Client: The target is a bacterial Holliday junction resolvase: MNAKRKGTRNEHRSRRLLETAGYCVTRAAGSLGAWDLIGVSATDFVLVQCKSNRAPAPAERETLAAFPCPANCKRLVHVWHDRQRWPEVREL

The starting minibinder is: SLVEEAEKVVKDLDDDIKKEFMDVLKKIMKEPDPNKGGLEVIKAGQKALRKQGEETGDDETYEKKIDQLVNFMLSFLIKAAAQ

This is the structural model for those sequences.
């Protein structure tokens, strides 16, 4: 599976996990383009960047961690490793 | 301004879809609960995509415009709530 297909597949897997957790999910774009997915529930927001095999580089991690959000918003990275059913989840 | 930027994104959309998104924008500007506003934005995006698919079939450019508008409005809510 090439890198493009793997990235798209992992984004869909993350979307399904968020939906199962009770979020309405949309693909991030434009003003939120540092992220891949945005989830909204009645009580929480979640911003997720999906990565394959590697955590974000330190500079990228700092940019994501500095993204302004309210107290009920989590900034997450999902790191998908090959042959894993669940991602490694990092909160920034 | 938020309204001016939203109007640029909606200008190529059907008139009733434009009106619906502008009504949602006015609603979220008055809504004190940003999570309730965010759910309304996502629902409006889903409705717009369903209506587009029924009338003209799937159109990736049109879908991207709807997604950009939804993201623009969600960004507004998230950043406003962070203040």
């Amino acid at each position: 599976m090439n890198a493009k297909r793997k990235g798209t597949r992992n984004e869909h897997r993350s979307r399904r996990l968020l939906e199962t957790a009770g979020y309405c999910v949309t693909r991030a774009a434009g003003s939120l383009g540092a992220w891949d997915l945005i989830g909204v529930s009645a009580t929480d927001f979640v911003l997720v960047q999906c990565k394959s095999n590697r955590a974000p580089a330190p500079a990228e991690r700092e940019t994501l961690a500095a993204f302004p959000c309210p107290a009920n918003c989590k900034r997450l990275v999902h790191v998908w490793h090959d042959r894993q059913r669940w991602p490694e989840v990092r909160e920034l | 301004s938020l309204v001016e930027e939203a109007e640029k994104v909606v200008k190529d959309l059907d008139d009733d879809i434009k009106k619906e998104f502008m009504d949602v924008l006015k609603k979220i500007m008055k809504e004190p609960d940003p999570n309730k506003g965010g759910l309304e934005v996502i629902k409006a995006g889903q409705k717009a995509l369903r209506k587009q698919g029924e009338e003209t079939g799937d159109d990736e450019t049109y879908e991207k415009k709807i997604d950009q508008l939804v993201n623009f409005m969600l960004s507004f809510l998230i950043k406003a709530a962070a203040q």

Consultant: All structures and binding effects here are computed rather than measured, and may be mistaken.

Client: What happens with phenylalanine in place of the binder's Leu39 and Leu74, arginine in place of Asn71 and tyrosine in place of Phe72?

Consultant: Predicted affinity decreases sharply. On helix 4, Asn71 hydrogen-bonds to the backbone of target Arg27 and Ala29, whereas arginine only grazes them. That loss may matter, though no substitution is isolated.

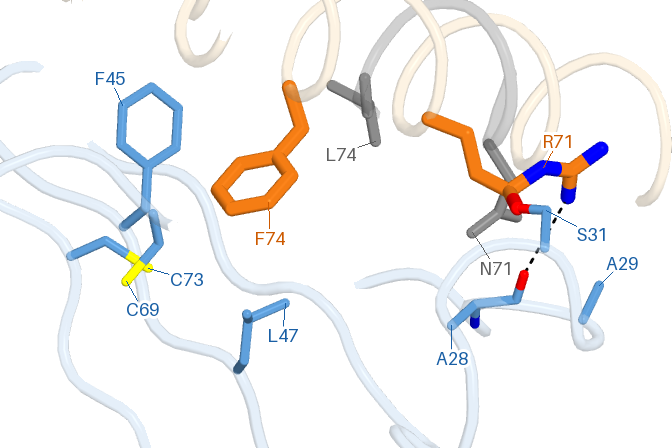
Arginine in place of Asn71 and phenylalanine in place of Leu74 (old gray, new orange), near target Ala29 and Phe45 (blue). Each close-up shows one of several predicted models, with close polar atoms joined by dashes; the description keeps to bonds found in a majority of the models.

Client: And alanine in place of Gly45, leucine in place of Asp59 and phenylalanine in place of Leu74?

Consultant: This candidate ranks far worse than the start. Binder positions 45 and 59 make no lasting target contact, while Phe74 keeps target Ile38 and adds Val40 and Phe45. The contacts don't explain the drop.

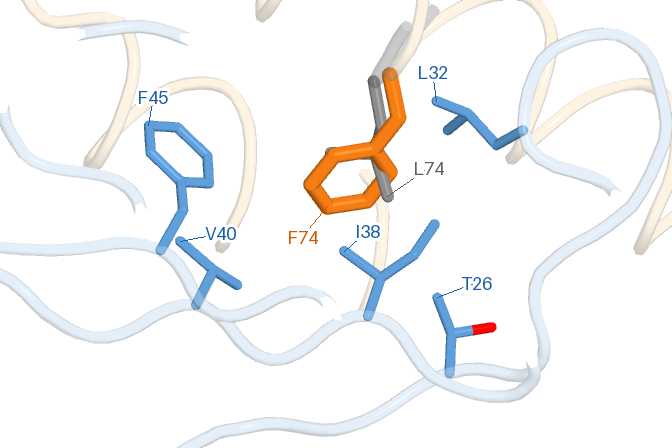
Phenylalanine in place of Leu74, near target Ile38, Val40 and Phe45.

Client: What about histidine in place of Pro34, aspartate in place of Asn35 and tyrosine in place of Ala82?

Consultant: They are predicted to weaken binding greatly. Originally, Pro34 meets target Phe45, Asn35 hydrogen-bonds to target Ser41, Asp44 and Asn72, and Ala82 rests against target Pro68 to Pro70. The candidate cannot be placed reliably, so its contacts are unknown.

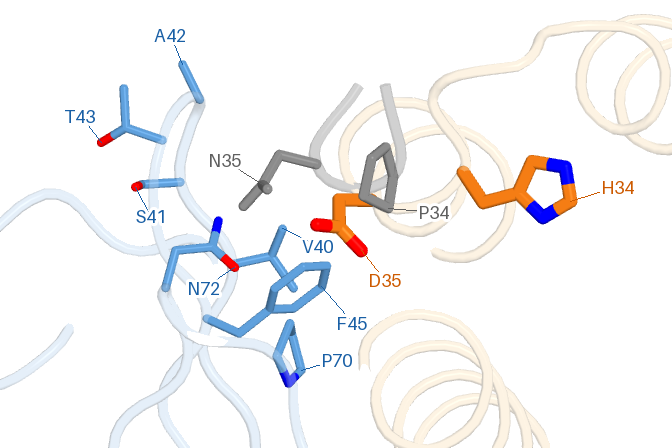
Aspartate in place of Asn35 and histidine in place of Pro34, overlaid on the earlier pose near target Phe45 and Asn72.

Client: Histidine in place of Leu39, glutamine in place of Phe72, and tryptophan in place of Leu74 and Ala81?

Consultant: The result is far inferior by the score. Trp74 reaches beyond target Ile38 to Leu32, Phe45 and Leu47, while His39 and Trp81 largely keep the old contacts. Touching more residues evidently isn't enough.

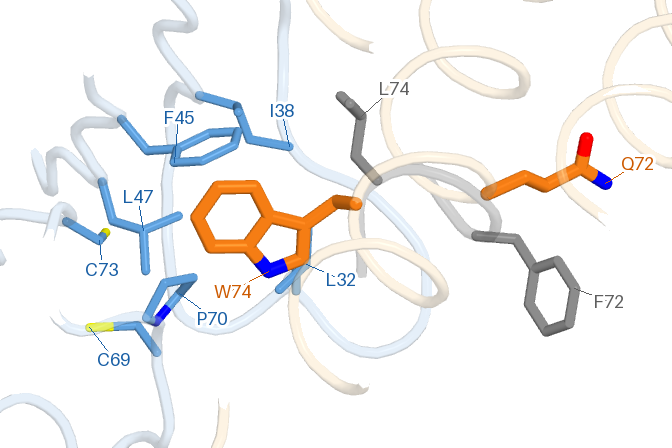
Tryptophan in place of Leu74 and glutamine in place of Phe72, with target Leu32, Phe45 and Leu47.

Client: Alanine in place of Leu39 and Glu40, with methionine in place of Gln46?

Consultant: These helix 3 substitutions are predicted to strengthen binding, and the candidate becomes the running best. Position 39 moves from target Cys24, Val40 and Ser41 to Thr43, Asp44 and Phase45. Met46 lies against target Cys24 to Thr26 and Val40, where glutamine had no stable contact. Ala40 only brushes the target, and Asn35 gains a backbone hydrogen bond to target Asn72. Plausibly, the small Ala39 lets the helix settle while methionine covers a nonpolar strand surface.

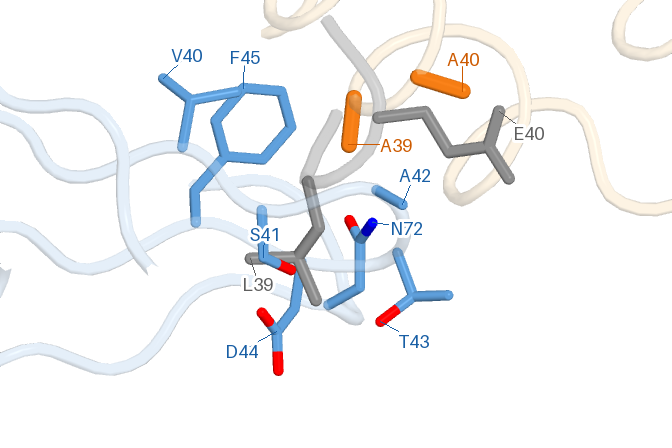
Alanine in place of Leu39 and Glu40, with the old binder overlaid on the new pose near target Thr43 and Phe45.

Client: Leucine in place of Lys43, threonine in place of Ile66, phenylalanine in place of Leu74 and valine in place of Ile78?

Consultant: Predicted affinity increases, and all four join the running best. Leu43 adds target Val40 to lysine's contacts. Phe74 trades target Ile38 for Leu47 and Cys73, keeping Leu32, Phase45 and Pro70. Val78 shifts toward target Phe67, and position 66 stays peripheral. The nonpolar fit may improve, but Phe74 also appears in earlier losing candidates, so its value may depend on its neighbours.

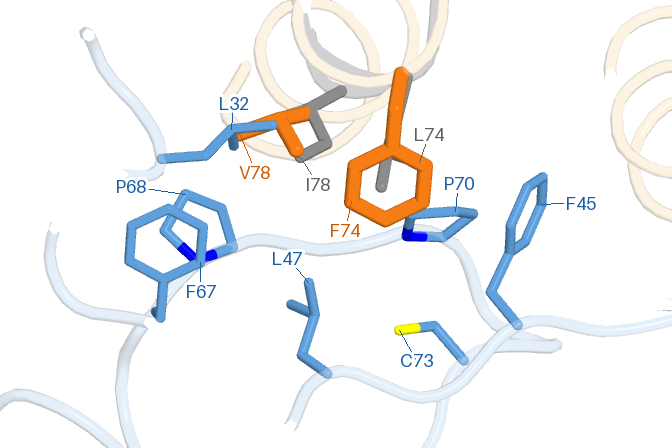
Phenylalanine in place of Leu74 and valine in place of Ile78, near target Phe45, Leu47 and Phe67.

Client: How about isoleucine in place of Asn35, glutamate in place of Lys36 and leucine in place of Ala39?

Consultant: That ranks far worse than the running best. Ile35 loses the hydrogen bond to target Asn72, and Glu36 leaves target Thr43. Leu39 keeps alanine's partners, but its bulk may unsettle this end of the helix.

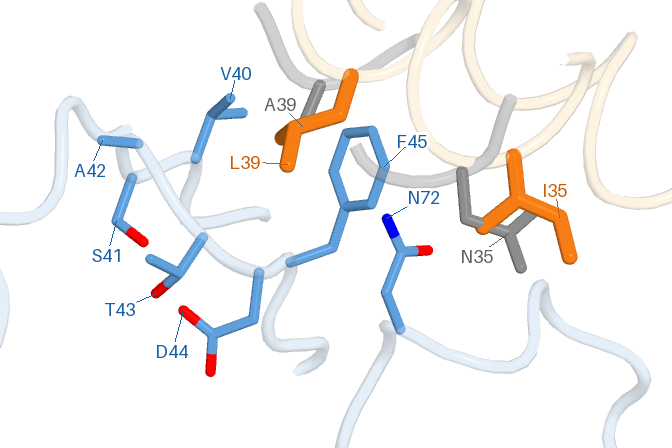
Leucine in place of Ala39 and isoleucine in place of Asn35, near target Thr43 and Asn72.

Client: Lysine in place of Leu43, isoleucine in place of Thr66 and Val78, and methionine in place of Phe74?

Consultant: This is predicted to diminish binding. Of the ring's partners, Met74 retains only target Phe45, while Lys43 loses target Val40 and Ile78 loses target Phe67. Thinner nonpolar packing is a likely cause.

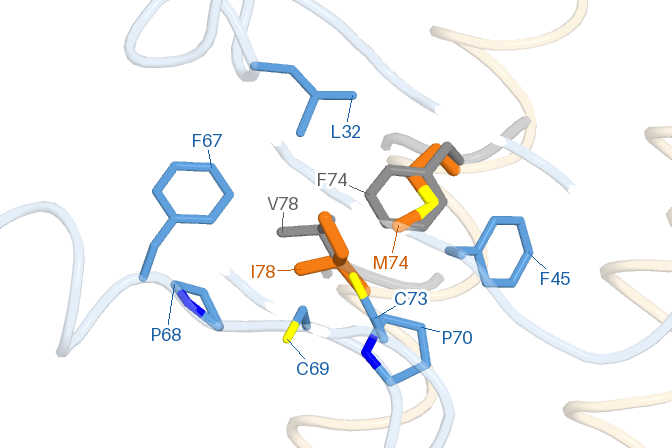
Methionine in place of Phe74 and isoleucine in place of Val78, near target Phe45 and Pro68.

Client: Glutamine in place of Arg50, aspartate in place of Ser75, valine in place of Ala81 and phenylalanine in place of Ala82?

Consultant: Predicted affinity decreases steeply. Gln50 removes a like charge near target Arg15, but forfeits arginine's hydrogen bond to the target's Val25 backbone. Binder Glu63 loses its salt bridge to that Arg15, and Val81 leaves target Cys69. Asp75's new hydrogen bond to target Ser31 apparently cannot compensate.

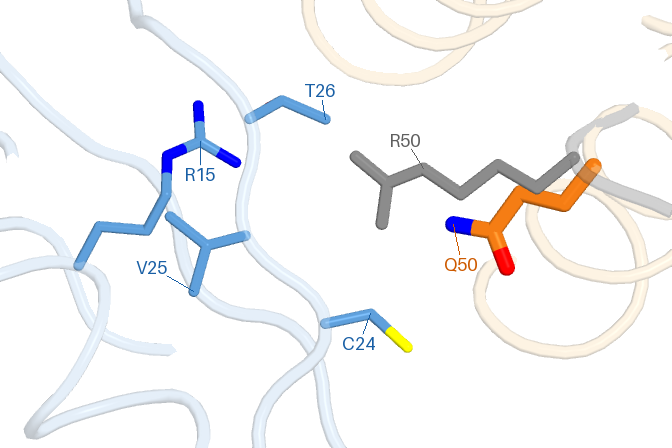
Glutamine in place of Arg50, near target Arg15 and Val25.

Client: Leucine in place of Ala39 and Phe74, with asparagine in place of Asp67?

Consultant: By the score, it is much inferior. Asn67 swaps a hydrogen bond with target Thr26 for bonds to nearby backbone, Leu74 loses target Leu32, Leu47 and Cys73, and Asn35 separates from target Asn72. Any of these could contribute.

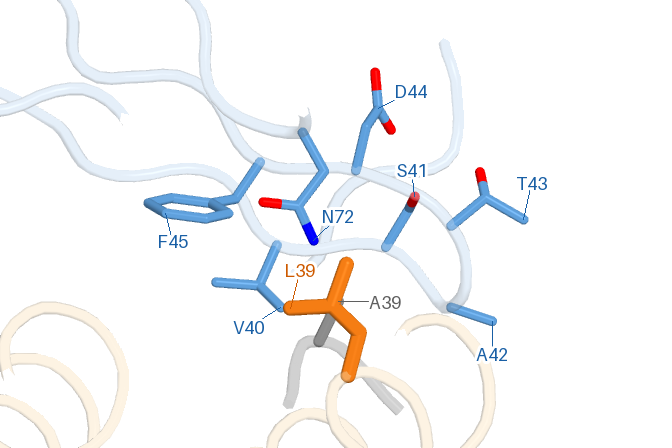
Leucine in place of Ala39, near target Thr43, Phe45 and Asn72.

Client: Isoleucine in place of Ala40 and Leu43, with asparagine in place of Ala82?

Consultant: This candidate ranks much worse. Ile43 loses target Ala42, Ile40 hardly engages, and Asn82 stays on target Pro68. The Glu63 salt bridge also disappears. Branching near the backbone may fit position 43 poorly.

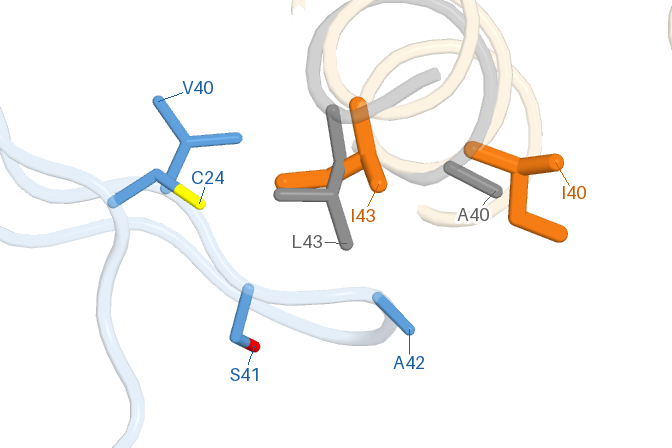
Isoleucine in place of Leu43 and Ala40, near target Cys24 and Ala42.

Client: Isoleucine in place of Ala39 and Leu43, glycine in place of Asn71 and phenylalanine in place of Ala81?

Consultant: The set is predicted to weaken binding substantially. Both isoleucines lose contacts, Gly71 gives up the hydrogen bonds to target Arg27 and Ala29, and Phe81 leaves target Cys69. The whole binder shifts, making blame hard to assign.

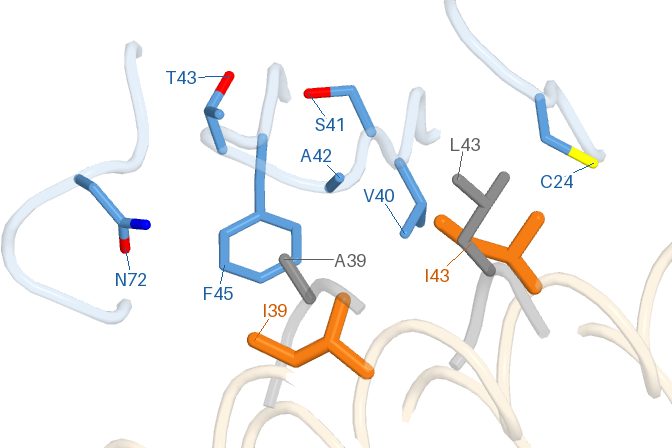
Isoleucine in place of Ala39 and Leu43, near target Val40 and Phe45.

Client: Glutamate in place of Lys19, alanine in place of Ile42, tyrosine in place of Phe74 and isoleucine in place of Val78?

Consultant: Predicted affinity decreases. Tyr74 keeps the ring's contacts and hydrogen-bonds to the target's Pro68 backbone, but Ala42 loses target Val40 and Ile78 loses target Phe67. Those losses, with the Glu63 salt bridge, may outweigh the gain. Position 19, on helix 2, is off the interface.

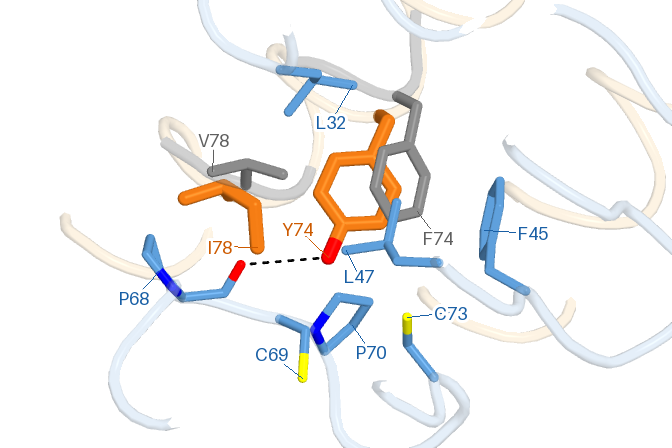
Tyrosine in place of Phe74 and isoleucine in place of Val78, near target Phe45 and Pro68.

Client: Glutamate in place of Lys19, alanine in place of Lys26 and lysine in place of Ala39?

Consultant: It ranks far worse. Of these, only position 39 touches the target. Lysine keeps alanine's partners, but Asn35 and Lys36 lose target Asn72 and Thr43, suggesting that a long side chain props them away.

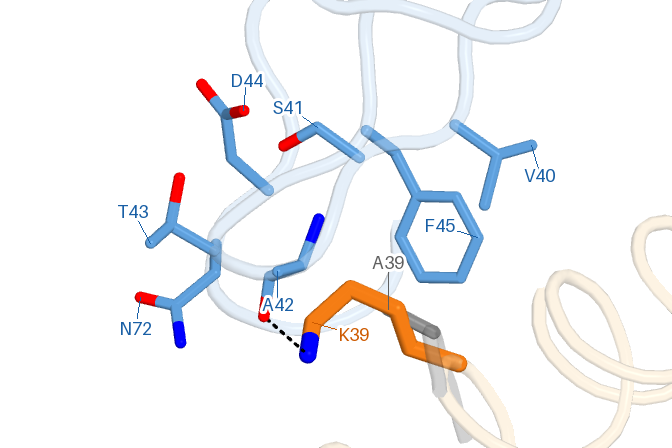
Lysine in place of Ala39, near target Thr43, Asp44 and Asn72.

Client: Valine in place of Leu43, tyrosine in place of Leu77 and Val78, and isoleucine in place of Ala81?

Consultant: They are predicted to diminish binding markedly. Val43 keeps leucine's partners and Tyr78 adds target Pro70, but Tyr77 loses target Phe45 and Ile81 loses target Cys69. The added bulk may sit badly against the target's loop.

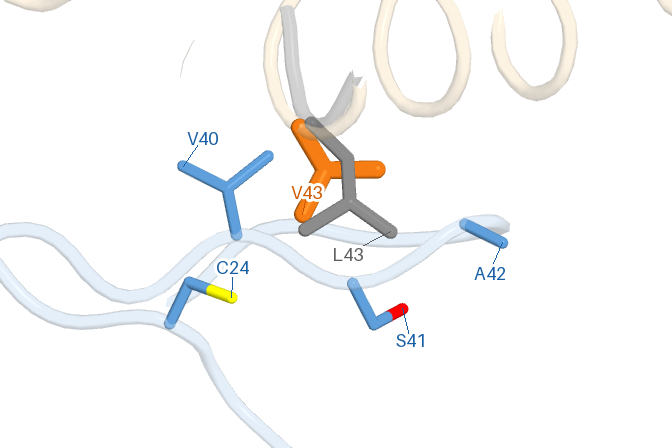
Valine in place of Leu43, near target Cys24 and Val40.

Client: Methionine in place of Asn35, lysine in place of Arg50 and Ala82, and isoleucine in place of Leu77?

Consultant: This one is far inferior by the score. Met35 and Lys50 disengage, losing the hydrogen bonds to target Asn72 and Val25. Positions 77 and 82 keep their partners, so the missing bonds seem the likelier cause.

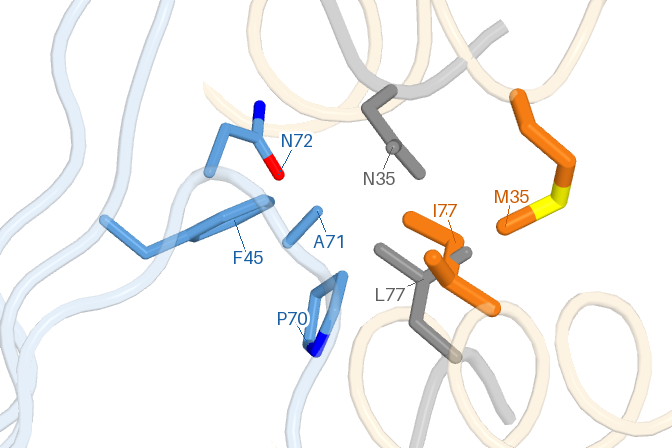
Methionine in place of Asn35 and isoleucine in place of Leu77, near target Pro70 and Asn72.

Client: Glutamate in place of Ala39, methionine in place of Leu43, tyrosine in place of Glu63 and glycine in place of Ala82?

Consultant: Predicted affinity decreases greatly. Glu39 hydrogen-bonds to target Asn72, but Asn35 loses it. Met43 leaves target Cys24 and Ala42, Tyr63 cannot form the salt bridge, and Gly82 scarcely reaches target Pro68. The cost is probably shared.

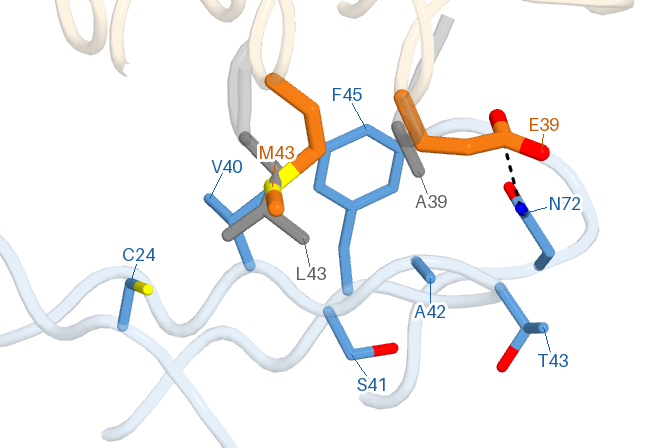
Glutamate in place of Ala39 and methionine in place of Leu43, near target Val40 and Asn72.

Client: Glutamine in place of Met46, isoleucine in place of Thr66 and Val78, and leucine in place of Phe74?

Consultant: These returns to starting residues rank worse. Gln46 only skims target Cys24 and Val40, and Leu74 loses target Leu47 and Cys73 while regaining Ile38. Arg50's hydrogen bond and Glu63's salt bridge also go, so both packing and polar losses may count.

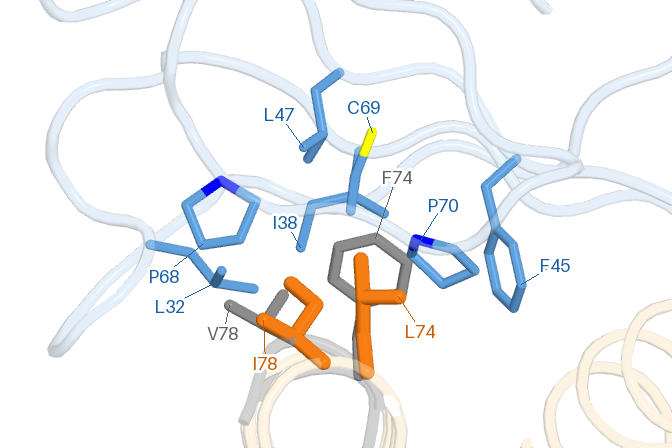
Leucine in place of Phe74 and isoleucine in place of Val78, near target Ile38, Leu47 and Pro68.

Client: Which design is best overall?

Consultant: The one carrying Ala39, Ala40, Leu43, Met46, Thr66, Phe74 and Val78. It ranks far better than the start, with a confidently predicted interface: SLVEEAEKVVKDLDDDIKKEFMDVLKKIMKEPDPNKGGAAVILAGMKALRKQGEETGDDETYEKKTDQLVNFMFSFLVKAAAQ

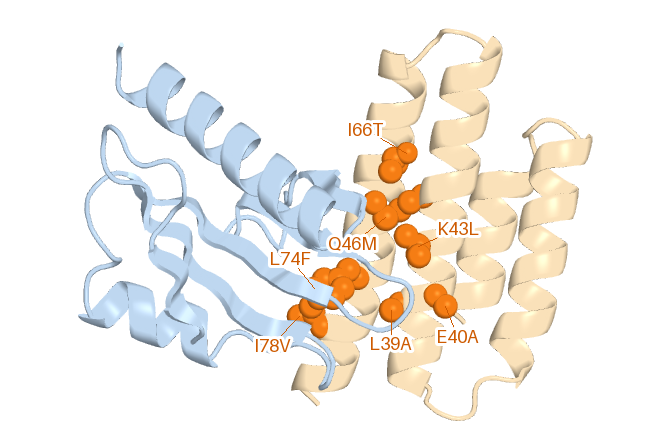
The final complex, with the target pale blue, the binder pale orange and side chains that differ from the start as orange spheres.

Client: So what does this target want from a binder?

Consultant: The substitutions come in groups, so individual preferences are inferred. On helix 3, the predictions favor a small Ala39 against target Thr43 to Phase45, with nonpolar Ile42, Leu43 and Met46 around target Val40. On helix 4, they favor Phe74 among target Leu32, Phase45 and Leu47, followed by Leu77 and compact Val78, Ala81 and Ala82 along target Phe67 to Pro70.

They also favor polar links around that core: binder Asn35 to target Asn72, Arg50 to the target's Val25 backbone, Glu63 to target Arg15, Asp67 to target Thr26, and Asn71 to the target's Arg27 and Ala29 backbone. They disfavor larger residues at binder position 39, isoleucine or valine at 43, bulk at the end of helix 4, and extra contacts gained at the expense of those polar links.